The target was the C-terminal domain of SAGA complex subunit Sgf29 from Schizosaccharomyces pombe.

Target sequence: NTVTFTPGMSVAFKLPYTRHNEGGDWIQCIIIKVTGEGAKQRFEVQDPEPDDDGNAGQIYKTTANHLIQIPAKGTPLPPISPKTNVLARYPETTTFYRAEVIRTLPDGSCKLRFEGEEEVGKETVVERHLVLEYNG

Starting minibinder, 88 residues: SEREEELEREYEEELKELKEALKYLEEKVKKNPNSLEEELEEVKELIEEVKELEKKGKLTLSFPVRLEIVQRKRRQVKRRVREFEESQ

The two are predicted to dock like this:
Amino acid sequence: NTVTFTPGMSVAFKLPYTRHNEGGDWIQCIIIKVTGEGAKQRFEVQDPEPDDDGNAGQIYKTTANHLIQIPAKGTPLPPISPKTNVLARYPETTTFYRAEVIRTLPDGSCKLRFEGEEEVGKETVVERHLVLEYNG
Amino acid sequence: SEREEELEREYEEELKELKEALKYLEEKVKKNPNSLEEELEEVKELIEEVKELEKKGKLTLSFPVRLEIVQRKRRQVKRRVREFEESQ
Repeated sequence: NTVTFTPGMSVAFKLPYTRHNEGGDWIQCIIIKVTGEGAKQRFEVQDPEPDDDGNAGQIYKTTANHLIQIPAKGTPLPPISPKTNVLARYPETTTFYRAEVIRTLPDGSCKLRFEGEEEVGKETVVERHLVLEYNG
Repeated sequence: SEREEELEREYEEELKELKEALKYLEEKVKKNPNSLEEELEEVKELIEEVKELEKKGKLTLSFPVRLEIVQRKRRQVKRRVREFEESQ
């Protein structure tokens, strides 16, 4: 049950605050450094996208409780039960937003309803490896 | 609300900057005699992607999501402009 975080791993990292959705945004980052052991591990994670000026993305120092592993595409993953609250990467972004699972499709992807969606009842399909369970 | 109006203005500004950067890239790639066929095709694909983004923007999640989508595309296009200019 314990995830071992290593350099190079993709993670969703919980920002202290967000300009998109208050109180919940998790952005995709890559772990670039791990120090310490066990419960005292500390991590440096970096947004892989360069900023507007072409400079390297910001590096954040954090702890395991602010990280959720993003499984590699193709990783075998169990389906998630309907009505489960999850974090899912919104299409064409690298931000994970809160959503509710409606059902798992035959190809394993999840049909979700994102929290805050302006169109009532809109359902969005997201690949399974981009749908994360979290301890909210 | 004021927050929604501000986000809408940012979205429109980002979309405008994206379209201007893409037009600039298209002109430079098409007019450069050294441009590769692959570069011309890449620009055509970006143009179609932006058309689809603008069309879909009316049906997406709240303004923060719409804004992020356009900002990311604008950064991609501006990065490609810099790479093109540096390769000349």

All structures and changes in binding described here were computed predictions, not measurements.

## Design 1: L61H

L61H gave a slightly worse predicted binder. In the loop before the binder's third helix, L61 had rested against target Y90 and E117, with a backbone hydrogen bond to E117. The histidine variant could not be placed reliably on the target, so its contacts offered no explanation. The starting design remained the reference, the best so far and the basis for the next substitution.

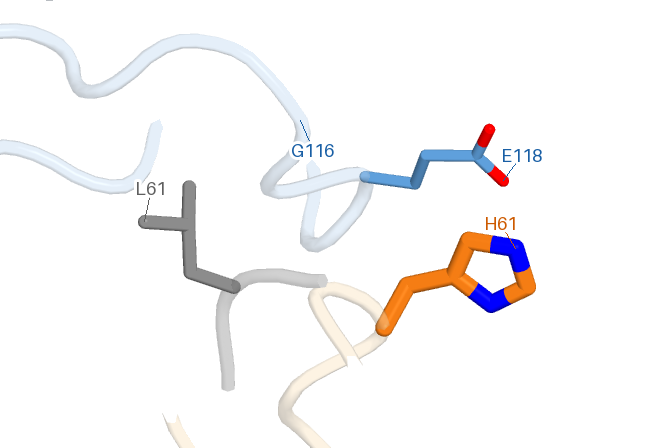
L61H near target G116 and E118, with the old binder laid onto the new pose, the old side chain in gray, the new one in orange and target residues in blue. Dashes in these pictures mark polar contacts in a single prediction; only those that persist from model to model count as bonds in the text.

## Design 2: V65P

For the V65P variant, predicted binding improved. Near the start of helix 3, proline lay against target Y90 and Y97, just as valine had. The difference appeared in the neighboring loop, where binder F63 gained contacts with target Y90, G116 and E117 while binder L61 left Y90.

Proline restricts the backbone, fits well in a helix's first turn and sits comfortably against aromatic rings. It may have helped by setting the loop in a better position. This design became the reference.

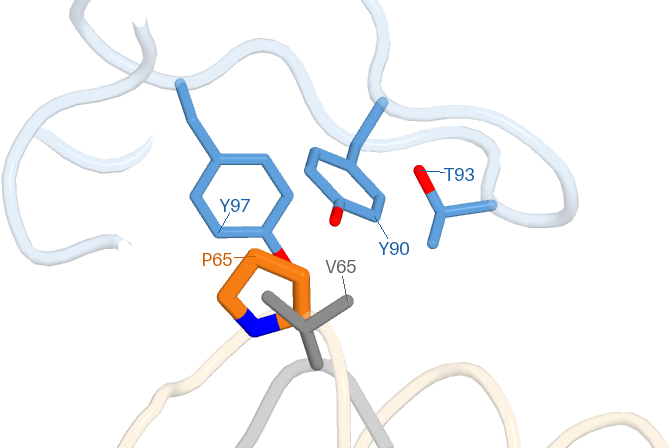
V65P with target Y90, T93 and Y97.

## Design 3: R3E/P65V

With R3E/P65V, binding was predicted to be compromised. In helix 1, R3 had touched target H20 and E22 and hydrogen-bonded to the H20 backbone, while P65 had met the two target tyrosines. A glutamate near E22 could be repelled, and valine undid the previous gain, but the variant's pose was too uncertain to show either effect. Neither substitution was kept.

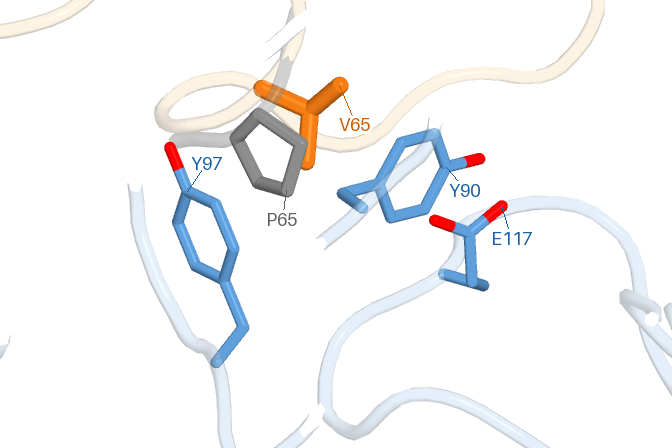
P65V with target Y90, Y97 and E117.

## Design 4: T60Y

The T60Y variant was predicted to bind better. Threonine in the binder's loop had only grazed target E118, whereas tyrosine settled against it, probably because the larger ring could span the gap. A salt bridge also appeared between binder K73 and target E92. T60Y joined V65P in the reference.

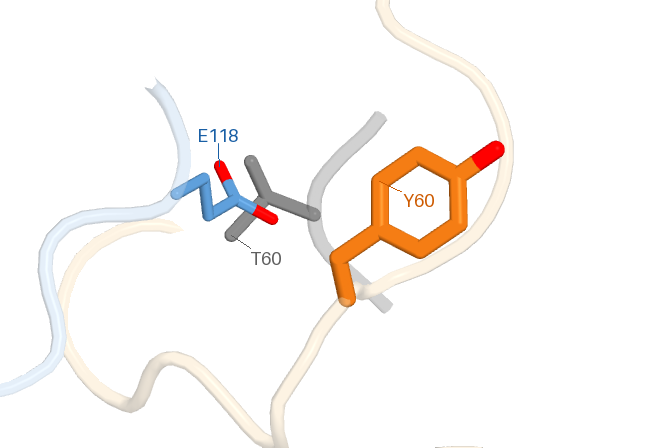
T60Y with target E118.

## Design 5: L61H

L61H, on this newer reference, made essentially no change to predicted binding. L61 no longer had a stable contact to lose, and histidine only brushed target E118. Elsewhere, gains such as binder F63 meeting target F114 came with losses such as the salt bridge from binder R75 to target D52. The reference kept its leucine.

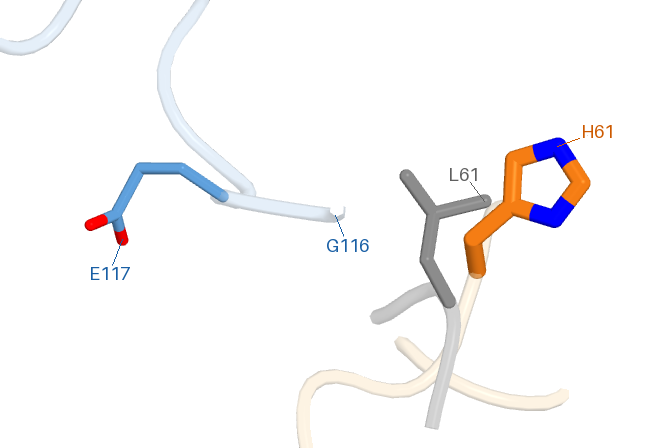
L61H with target G116 and E117.

## Design 6: R75K

For the R75K variant, modelled binding deteriorated. R75 in helix 3 had formed a salt bridge with target D52, which lysine scarcely reached. Nearby, binder R72 lost its close fit against target E49 and T94, though it gained a hydrogen bond to the E92 backbone.

Since the positive charge was preserved, arginine's longer reach and broad hydrogen-bonding tip were probably what suited this spot. R75 stayed.

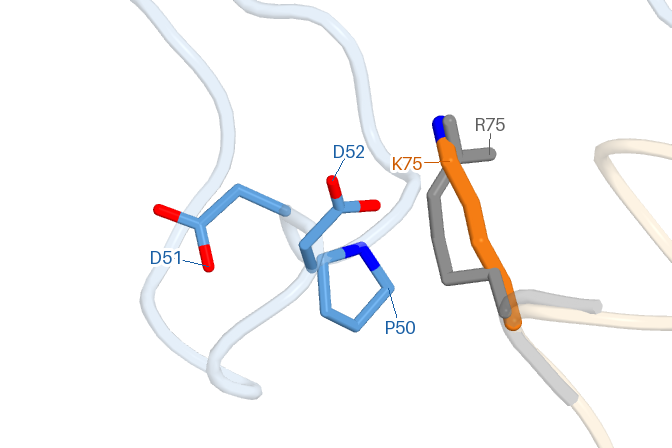
R75K with target P50, D51 and D52.

## Design 7: L67N

With L67N in place, predicted binding was about the same. L67 in helix 3 had made only glancing contact with target H20, and asparagine found no lasting partner. The position seemed peripheral enough to accept either a hydrophobic or a polar side chain. The substitution was not carried forward.

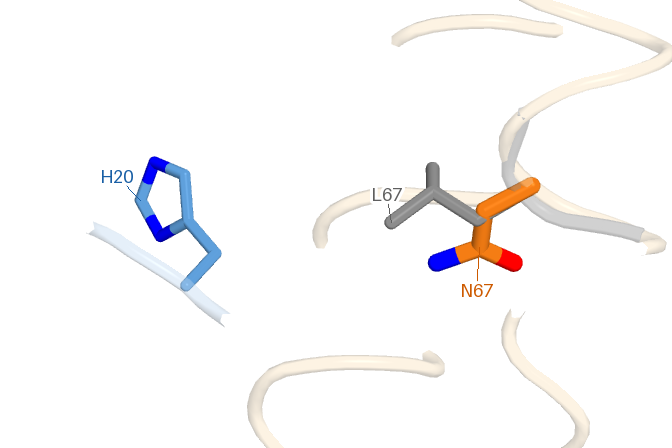
L67N with target H20.

## Design 8: L7I

The L7I variant was expected to bind worse. L7 in helix 1 had leaned on target H20, and isoleucine did not hold that contact. The two side chains are the same size, but isoleucine branches closer to the backbone, which may have spoiled the fit. New salt bridges from binder E2 and K56 to target R19 and E119, respectively, apparently did not compensate. L7 was retained.

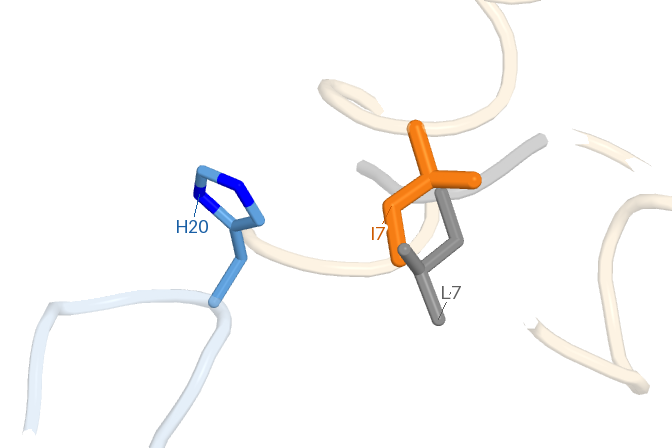
L7I with target H20.

## Design 9: E41K/L61H

E41K/L61H produced a better predicted binder. Position 41 in helix 2 had no persistent target contact before or after, and H61 only skimmed target E118, where leucine had lacked a stable partner. Elsewhere in the loop, binder Y60 gained a hydrogen bond to target E119, and binder F63 reached target F114. Less favorably, binder K73 lost its salt bridge and binder R66 approached the similarly charged target K122.

L61H alone had been neutral on the same reference, which pointed to E41K or the combination. A less negative binder might suit this acidic surface, but no direct contact established that. Both substitutions entered the reference.

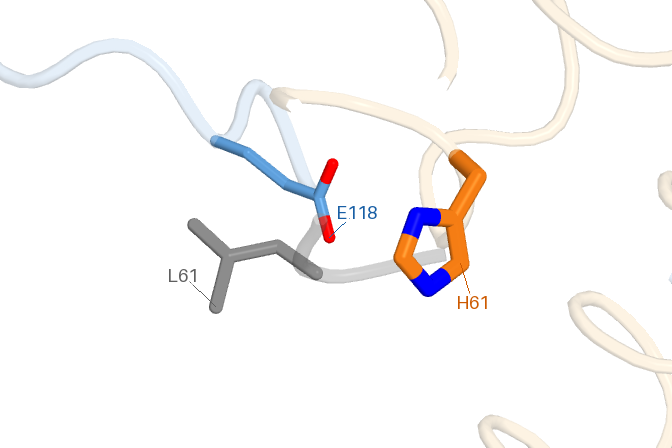
L61H near target E118, with the old binder laid onto the new pose.

## Design 10: P65V

For the P65V variant, predicted binding deteriorated sharply. Valine still lay against target Y90 and Y97, but the binder's loop rearranged. Y60 lost its contact with target E118 and its hydrogen bond to E119, and H61 replaced F63 against target Y90.

This single reversion strengthened the idea that proline mattered for how it organized its neighbors. The reference kept P65.

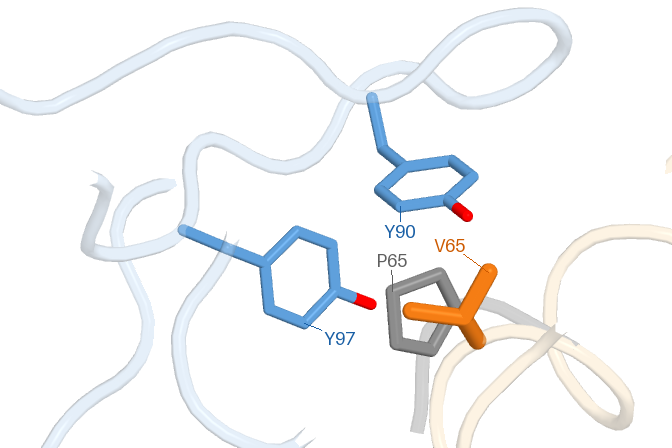
P65V with target Y90 and Y97.

## Design 11: R3E/Y60T

When R3E/Y60T was introduced, computed binding suffered. Threonine gave up the tyrosine's hold on target E118 and E119. At binder position 3, light contact with target H20 and E22 gave way to a negative charge close to E22. Binder R75 also lost its salt bridge to target D52, although binder R66 gained one to E118. Either substitution could have contributed to the decline, and both were dropped.

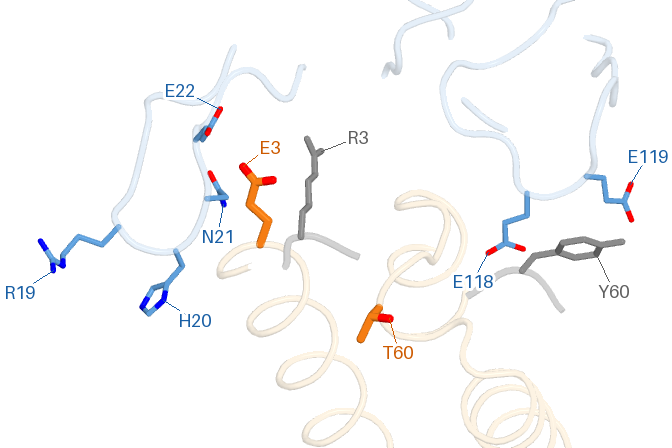
R3E/Y60T with target R19, H20, N21, E22, E118 and E119.

## Design 12: P65M/R79V

The P65M/R79V variant was predicted to bind far worse. Methionine kept the contacts with target Y90 and Y97 and even added F114. However, binder F63 lost F114, and binder Y60 lost its E118 contact and E119 hydrogen bond. Farther along helix 3, R79V removed a faint contact with target P50.

The disturbed loop resembled that seen with P65V, suggesting that a larger side chain could not stand in for proline. A cost from losing R79's charge could not be excluded. The reference was unchanged.

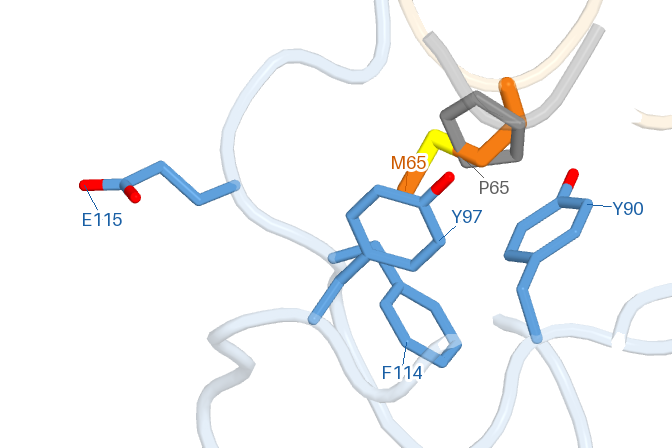
P65M with target Y90, Y97, F114 and E115.

## Design 13: P64L

P64L made for a worse binder in the prediction. At the start of helix 3, proline had only just reached target Y97, while leucine fitted against both Y97 and H20. Yet binder Y60 came away from target E118 and E119, and binder R9 ended up near the positive target R19. As at position 65, backbone shape seemed to count for more than added local contact. P64 stayed.

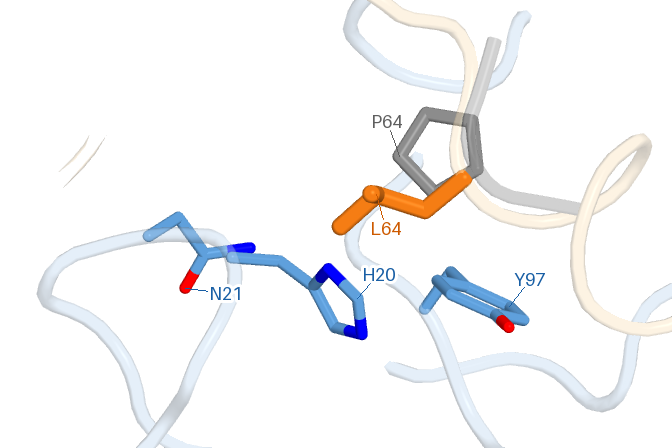
P64L with target H20, N21 and Y97.

## Design 14: R3E/P65V

For R3E/P65V on the current reference, predicted binding fell steeply. E3 sat more closely against target H20 and E22 than arginine had, but put two negative charges together. V65 retained the target tyrosines, while binder Y60 again lost its E118 contact and E119 hydrogen bond, and binder F63 left target Y90.

P65V alone had already caused a large drop, so any added cost of R3E was unclear. Neither was adopted.

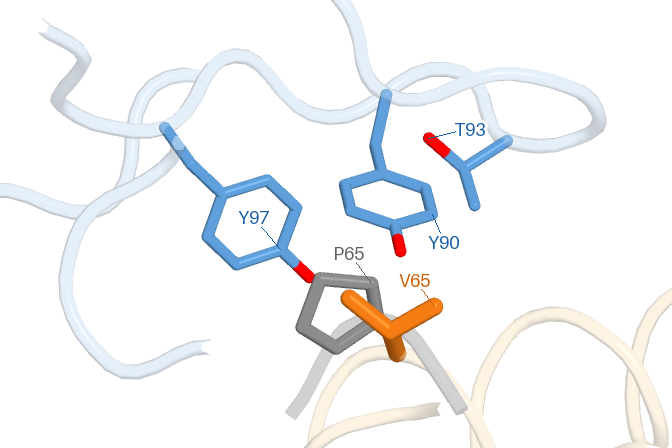
P65V with target Y90, T93 and Y97.

## The final design

The best design overall was design 9, carrying E41K/T60Y/L61H/V65P. It was predicted to bind far better than the start, with moderate confidence in its modelled interface.

Final sequence: SEREEELEREYEEELKELKEALKYLEEKVKKNPNSLEEELKEVKELIEEVKELEKKGKLYHSFPPRLEIVQRKRRQVKRRVREFEESQ

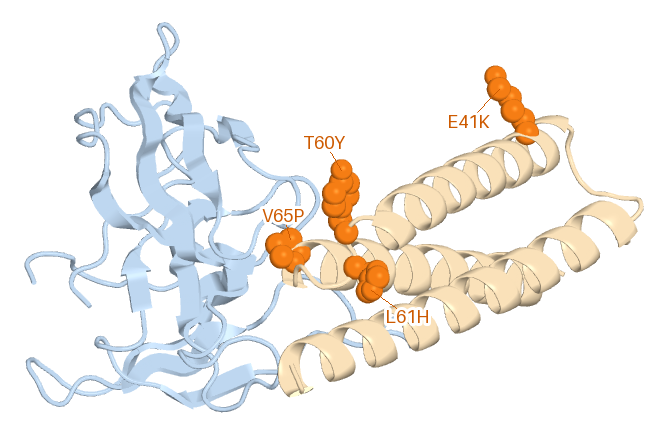
The whole final complex, with the target in pale blue, the binder in pale orange and side chains that differ from the start as orange spheres.

## What this target wants

The predictions favored aromatic side chains in the binder's loop: Y60 against target E118 and E119, and F63 against target Y90, F114, G116 and E117. They also favored prolines at binder positions 64 and 65, probably to hold that loop in place, with P65 resting on target Y90 and Y97.

Helix 3 carried most of the remaining interface. Binder E68 hydrogen-bonded to target T94, T95 and Y97, and the hydrophobic binder I69 lay against target Y90, E92 and T93. Binder arginines met the target's acidic loop, R72 pairing with E49, R74 and R75 with D52, and R82 reaching D53 and the D52 backbone. Of these positions only 75 was varied, and arginine was preferred to lysine. In helix 1, E10 hydrogen-bonded to target H20, and leucine was preferred to isoleucine at position 7. Position 67 tolerated asparagine, and K41 and H61 were favored as a pair.

Above all, the predictions argued against replacing either proline, even with a side chain that touched more of the target, and against shrinking Y60 back to threonine. A negative charge at binder position 3, beside target E22, also looked worth avoiding, though it was never tried alone.